# Side-chain swaps in a minibinder against the butyrophilin 1A1 B30.2/SPRY domain

The site on the B30.2/SPRY domain of human butyrophilin subfamily 1 member A1 posed a problem of mixed chemistry. Built mostly from loops, it set aromatic rings and prolines beside charged side chains and backbone polar groups. A binder had to cover the greasy surfaces without leaving their polar neighbours short of partners.

Target sequence: SKERLLEELKWKKATLHAVDVTLDPDTAHPHLFLYEDSKSVRLEDSRQKLPEKTERFDSWPCVLGRETFTSGRHYWEVEVGDRTDWAIGVCRENVMKKGFDPMTPENGFWAVELYGNGYWALTPLRTPLPLAGPPRRVGIFLDYESGDISFYNMNDGSDIYTFSNVTFSGPLRPFFCLWSSGKKPLTICPIADGP

Starting minibinder, 82 residues: MKVEDLVKNDTKEDYKRAYEIAKDLSDEEAQRLIKAVKKQINKHKFSWSAKKKLIKAYQEAQGTPDPRIALKYYAKFLIDNL

Folding the sequences together gives this model.
């Protein structure tokens, strides 16, 4: 359809801005285990012995990407694998990492999630997303100047959700959360072989 | 007496009372009591099993615009896990 063609073109343009995201172990909750040169993360019931750090999440089981974005367009893909409840997106570098403050745009988080067998955008009242089935891989596109963060379902190339008209300020970082243990980790996909 | 004092003793009975009166609170009172309950939650070192339930309670509370309903999710968590 015309709508599908427009979505595909939008997605193709976003992929031109691919960045190589890696996970930052200094931010990782102690129940999050990083694998594959900090490209994969799994939630485990056992706790790691990790040094206390201001930048480490201590309550929400989350981790940030090492990359920081202060301008421009940036795209990355996450393989979400088996049905592990998760959230992925972008957050401000200076978000509160201690305690259970809400993860909403007002607090500097922009994410989509799988929770309770449903898909949601983490808006103030959570927005249900009418996905036909579980995505295997999700593309995330940040356009800093436009104030847009878009999410693409790589299973069929369709738009999942776009946060629009955001006035970003300060550094933004990729954001990852796992809500439950599972067989497979969340994995940041490598940049496609170009050169 | 301020509404936030209802949970100052941090007992299961405090949270049962908070749960029961939630429907009678104004928006402002419910928000103040939520803040107090969250302070008490943050003092506890819950097991990982209980923390997973707390994460669920927080997610459910974020899914409603009504602070009285949100308060009930937090109170119920404490009733069940203290």
């Amino acid at each position: 359809s015309k709508e599908r063609l427009l979505e595909e073109l939008k997605w193709k343009k976003a992929t031109l801005h691919a960045v190589d995201v890696t996970l930052d172990p200094d931010t990782a909750h102690p129940h999050l285990f990083l694998y594959e040169d900090s490209k994969s993360v799994r939630l485990e019931d056992s706790r790691q012995k990790l040094p206390e750090k201001t930048e480490r999440f201590d309550s929400w089981p989350c981790v940030l990407g090492r990359e920081t974005f202060t301008s421009g367009r940036h795209y990355w893909e996450v393989e979400v694998g088996d049905r592990t409840d998760w959230a992925i997106g972008v957050c401000r570098e200076n978000v509160m990492k201690k305690g259970f403050d809400p993860m909403t745009p007002e607090n500097g988080f922009w994410a989509v999630e799988l929770y309770g067998n449903g898909y949601w955008a983490l808006t103030p009242l959570r927005t249900p997303l009418p996905l036909a089935g579980p995505p295997r891989r999700v593309g995330i596109f940040l356009d800093y100047e436009s104030g847009d963060i878009s999410f693409y379902n790589m299973n069929d190339g369709s738009d999942i959700y776009t946060f629009s008209n955001v006035t970003f300020s300060g550094p933004l970082r990729p954001f990852f959360c796992l809500w439950s243990s599972g067989k497979k980790p969340l994995t940041i996909c490598p940049i496609a072989d170009g050169p | 007496m301020k509404v936030e004092d209802l949970v100052k003793n941090d007992t299961k009975e405090d949270y049962k009372r908070a749960y029961e009166i939630a429907k009678d609170l104004s928006d402002e009172e419910a928000q103040r009591l939520i803040k107090a309950v969250k302070k008490q939650i943050n003092k506890h070192k819950f097991s990982w099993s209980a923390k997973k339930k707390l994460i669920k309670a927080y997610q459910e509370a974020q899914g409603t615009p009504d602070p009285r309903i949100a308060l009930k999710y937090y109170a119920k968590f404490l009733i069940d896990n203290l």

All structures and binding changes described here were computed, and none was measured. In the starting model, the binder's fourth helix made most of the contacts, with its third helix at the edge of the site. Each variant carried one swap in the binder and was compared with the working design, meaning the best design up to that point.

## N42H

Introducing N42H left the predicted affinity about the same. Binder N42, on helix 3, only grazed target G99 and F100, and histidine grazed G99 alone, so little seemed to be at stake in this pose. The swap was not kept.

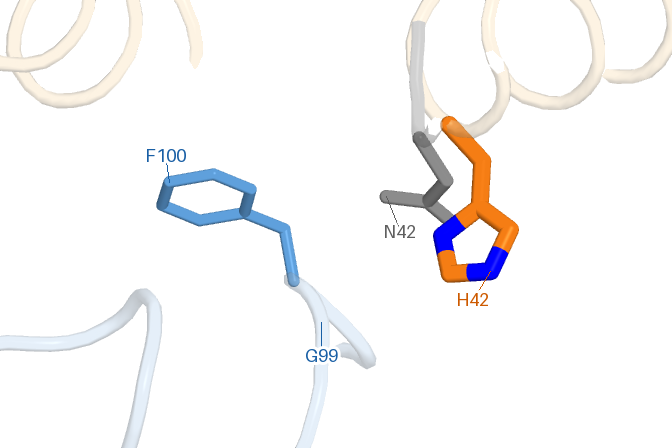
N42H beside target G99 and F100, with the old side chain in gray, the new one in orange and target residues in blue. The close-ups each come from a single predicted structure, whose polar contacts are dashed; a bond that most other predictions lack is treated as absent in the text.

## K2N

The modelled interface with K2N was likely on a par with that of the working design. Neither lysine nor asparagine at this loop position made lasting contact with the target, and K2 stayed.

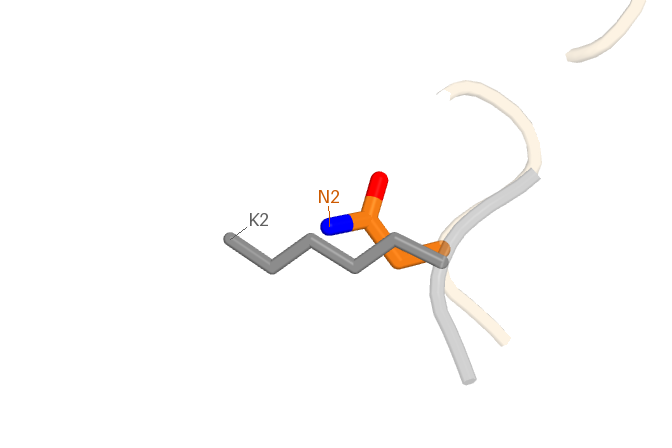
K2N, with no target residue near enough to be drawn.

## W48N

W48N pushed predicted binding sharply downward. On helix 4, binder W48 had lain against target H29, H31, L43 and D45 and hydrogen-bonded to D45. The variant could not be placed reliably on the target, probably because a small amide could not replace the broad indole surface.

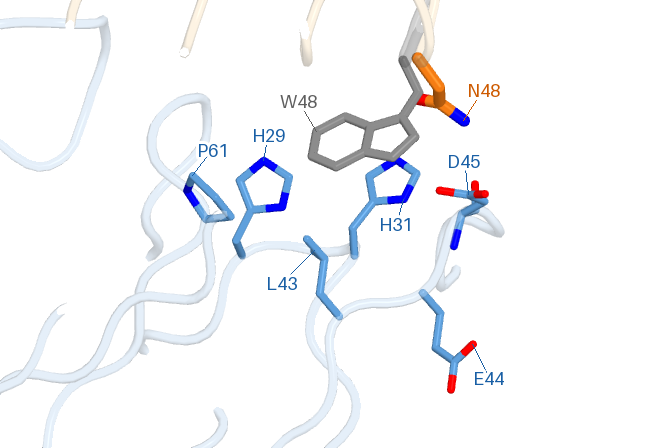
W48N laid onto the earlier design's pose, with target H29, H31, L43, E44, D45 and P61.

## Q59D

Introducing Q59D lowered the predicted affinity. Binder Q59, on helix 4, had rested against target Y115, R126 and W179, with a backbone hydrogen bond to R126. Aspartate kept the Y115 contact and formed a salt bridge with R126, but lost W179 and sat close to target E113. Repulsion between the two acids may have outweighed the new ion pair.

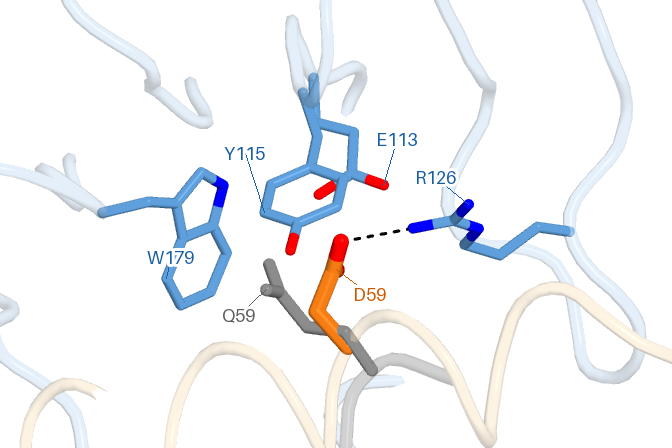
Q59D among target E113, Y115, R126 and W179.

## W48H

With W48H, the computed interface was likely far worse than the working design's. As with asparagine, no dependable pose emerged. Histidine is aromatic and can donate a hydrogen bond, so the loss suggested that the patch around target H29, H31 and L43 also needed tryptophan's size and shape. Binder W48 stayed.

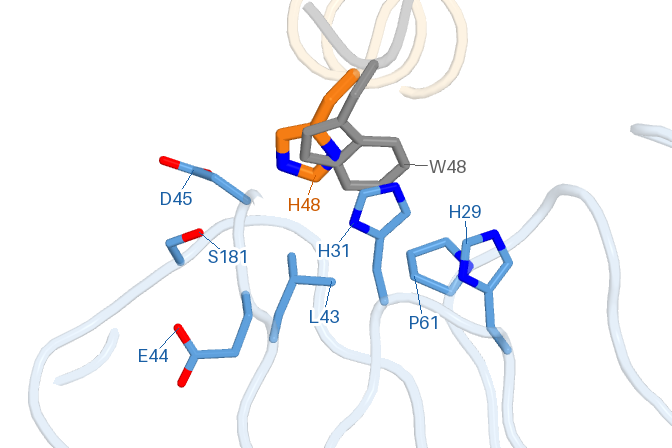
W48H with target H29, H31, L43, E44, D45, P61 and S181.

## N42F

Basically, N42F moved predicted binding nowhere. Phenylalanine settled against target G99, which asparagine had only brushed, but a glycine presumably offered the ring too little surface to matter. The swap was set aside.

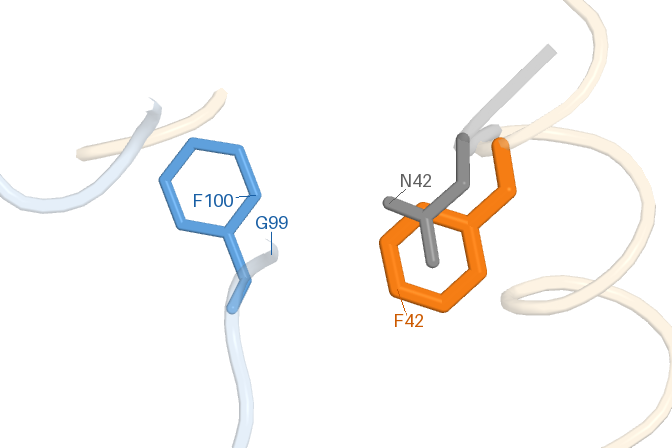
N42F beside target G99 and F100.

## K56V

Putting K56V into helix 4 kept the expected affinity roughly level. Both side chains only skimmed target Y115. Binder Q59 gained a hydrogen bond to target R126 without evident benefit, and K56 was retained.

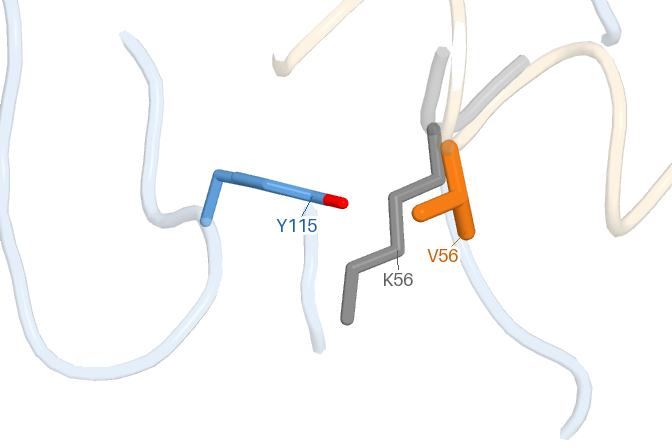
K56V near target Y115.

## Y58M

The predicted interface for Y58M was likely as good as the working design's. Methionine at this helix 4 position lay against target W60 and F100, as tyrosine had, suggesting that a flexible hydrophobic chain could stand in for the ring. The starting sequence remained the working design.

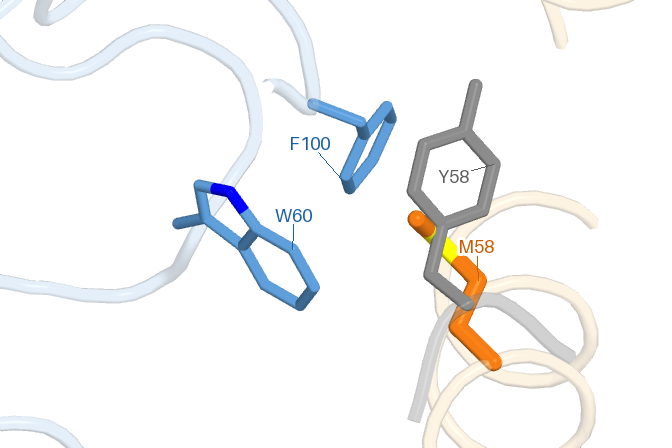
Y58M with target W60 and F100.

## K38Q

K38Q drove predicted binding strongly upward. On helix 3, lysine had hardly reached target P102, whereas glutamine packed against it. Binder Y58 also gained contact with P102 and a hydrogen bond to the backbone of target M103, while binder Q59 gained one to target R126. A neutral amide may have sat more easily beside the proline than a charge did, letting both helices settle. K38Q was carried forward.

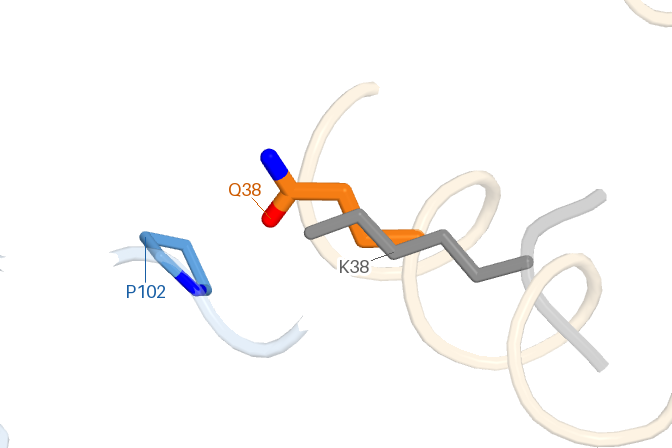
K38Q beside target P102.

## N42H with Q38 in place

Introducing N42H into this working design lowered the predicted affinity greatly. Binder N42 now lay against target G99 and hydrogen-bonded to target D101 and the F100 backbone. Histidine held no stable contact, and the contacts that binder Y58 and Q59 had just gained disappeared too. A previously neutral swap had become costly, apparently because the asparagine now had bonds to lose.

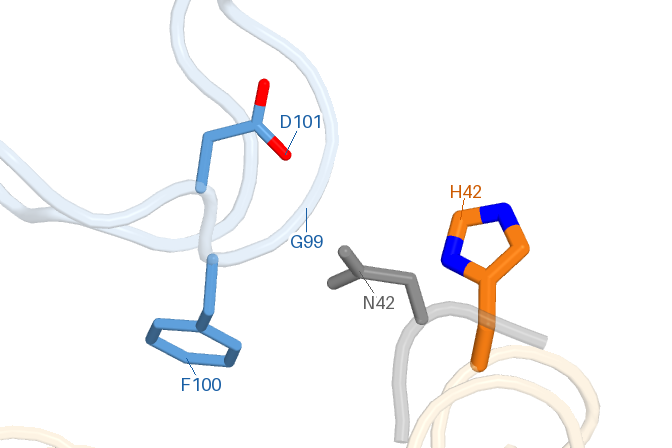
N42H with target G99, F100 and D101.

## Q59L

The modelled interface with Q59L was likely equal to that of the working design. Leucine kept the packing against target Y115 and W179 but lacked the hydrogen bonds to target R126, and binder Y58 slipped off target P102. Covering the aromatic rings therefore seemed to matter more here than those bonds did. Q59 was retained.

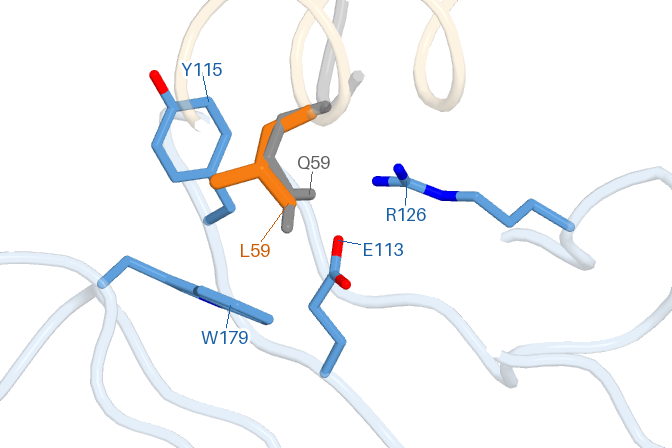
Q59L among target E113, Y115, R126 and W179.

## N42M

N42M pushed expected binding downward. Methionine made no persistent contact where asparagine had engaged target G99, F100 and D101. Binder E60 gained packing against target Y115, but binder Q59 lost a hydrogen bond to target R126. As with histidine, the likely cost was the loss of a short amide that fitted this loop.

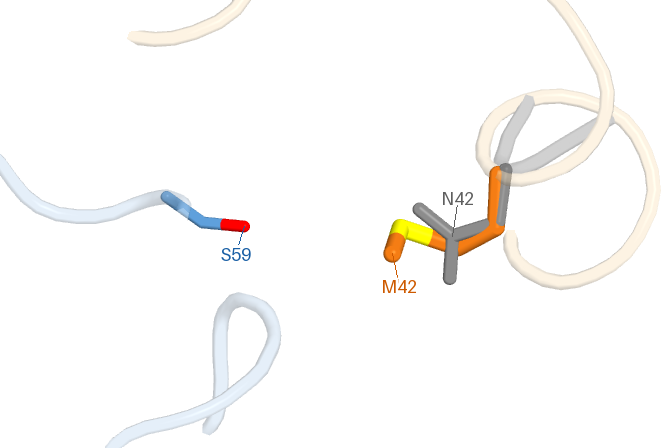
N42M, with the old binder laid onto the new pose and target S59 drawn.

## Y58G

Introducing Y58G reduced the computed affinity. Tyrosine had touched target W60 and P102 and bonded to the M103 backbone, and glycine did none of this. Binder Q59 also lost its hydrogen bonds to target R126, although binder Q62 picked one up. Given that methionine had been tolerated earlier, the loss of hydrophobic bulk was a plausible cause.

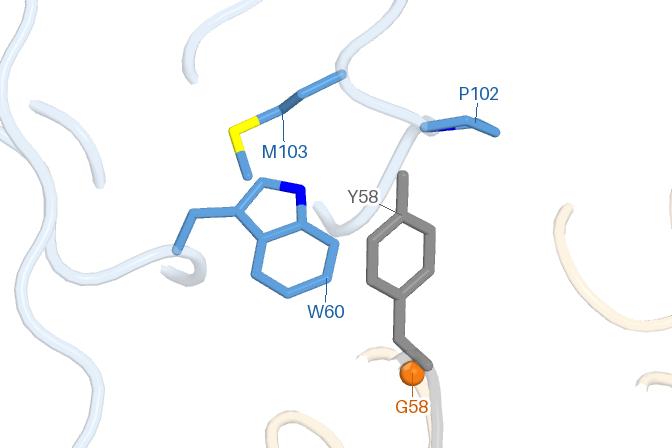
Y58G with target W60, P102 and M103.

## Q59D with Q38 in place

The predicted interface for Q59D was again likely worse than the working design's. Aspartate kept contact with target Y115 and the backbone hydrogen bond to target R126, with which it also formed a salt bridge. Once more it gave up target W179 and put a negative charge near target E113, both of which the tolerated leucine had avoided.

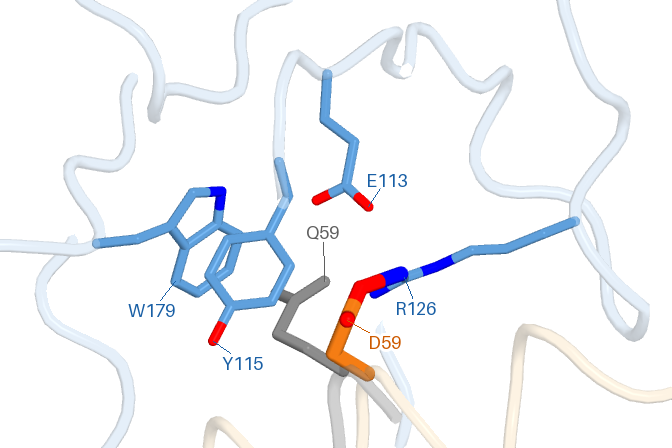
Q59D with target E113, Y115, R126 and W179.

## L54G

L54G moved predicted binding upward. Leucine on helix 4 had pressed against target F100, which glycine scarcely touched, and binder N42 and Y58 packed against that ring instead. Meanwhile N42 lost its bond to target D101, and Y58 lost its contacts with target P102 and M103. Removing leucine may have let its neighbours fit better around F100, though this mixed exchange did not fully explain the gain. L54G joined K38Q in the working design.

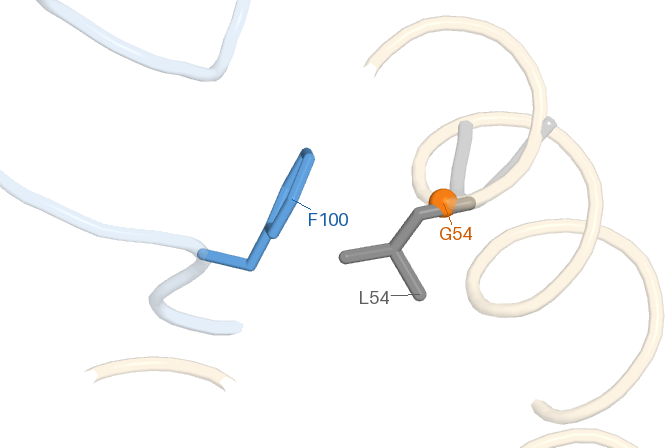
L54G beside target F100.

## Y58F

Introducing Y58F raised the predicted affinity. Phenylalanine preserved the packing against target W60 and F100 and shed a hydroxyl that no longer had a partner on the target, which may have made the ring easier to bury. Binder N42 regained its bond to target D101 but lost its packing against F100. Binder Q59 traded its backbone bond to target R126 for a hydrogen bond to target E113, and binder Q62 reached target P102. The swap was carried forward.

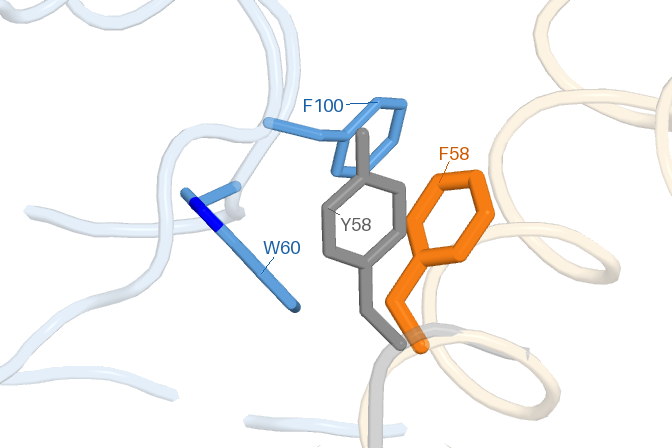
Y58F with target W60 and F100.

## K51Y

With K51Y, the modelled interface was likely much worse than that of the working design. Binder K51, on helix 4, had stretched along target S59 and F100 and hydrogen-bonded to the backbone of target D58. Tyrosine kept only the F100 contact, probably because its rigid ring could not follow lysine's path. K51 stayed.

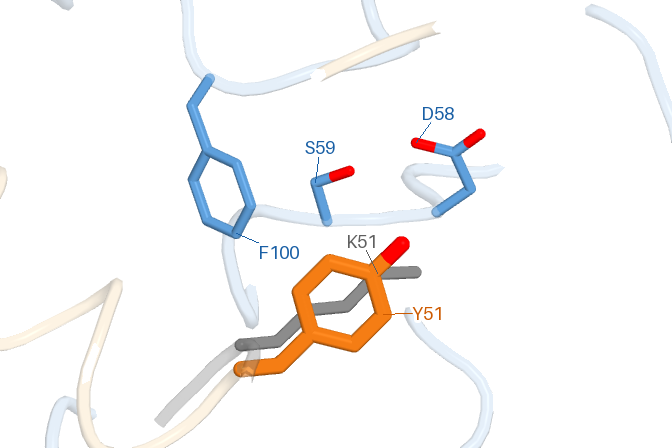
K51Y with target D58, S59 and F100.

## K38Q, L54G and Y58F together

The best design overall combined K38Q, L54G and Y58F. It was predicted to bind far better than the starting design, and its interface was modelled with confidence.

Final sequence: MKVEDLVKNDTKEDYKRAYEIAKDLSDEEAQRLIKAVQKQINKHKFSWSAKKKGIKAFQEAQGTPDPRIALKYYAKFLIDNL

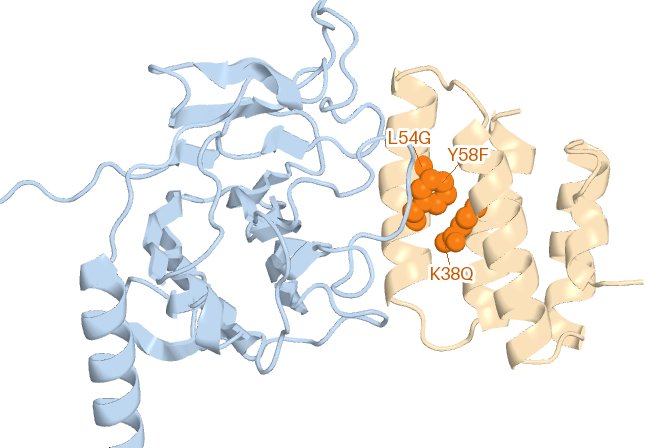
The whole final complex, with the target in pale blue, the binder in pale orange and the side chains that differ from the start as orange spheres.

The predictions favored a hydrophobic face on binder helix 4. Tryptophan at 48 covered target H29, H31 and L43 and bonded to D45, while binder I55, which was never varied, lay against target W60, P61, F100 and W179. Binder position 58 needed hydrophobic bulk against target W60 and F100, with phenylalanine preferred to tyrosine once G54 was present. Position 59 accepted either glutamine or leucine, both uncharged and able to reach target Y115 and W179.

Around that face, the predictions favored glutamine over lysine at binder position 38, glycine over leucine at 54, asparagine at 42 for the target's G99 to D101 loop, and lysine at 51 for the target's D58 backbone. Binder K52 paired with target D45, E60 with target Y115, and Q62 with target P102 and R126, though no swap tested them. The changes to avoid on this evidence were a smaller side chain at 48, an acid at 59, glycine at 58, tyrosine at 51, and replacement of N42 once it had engaged its loop.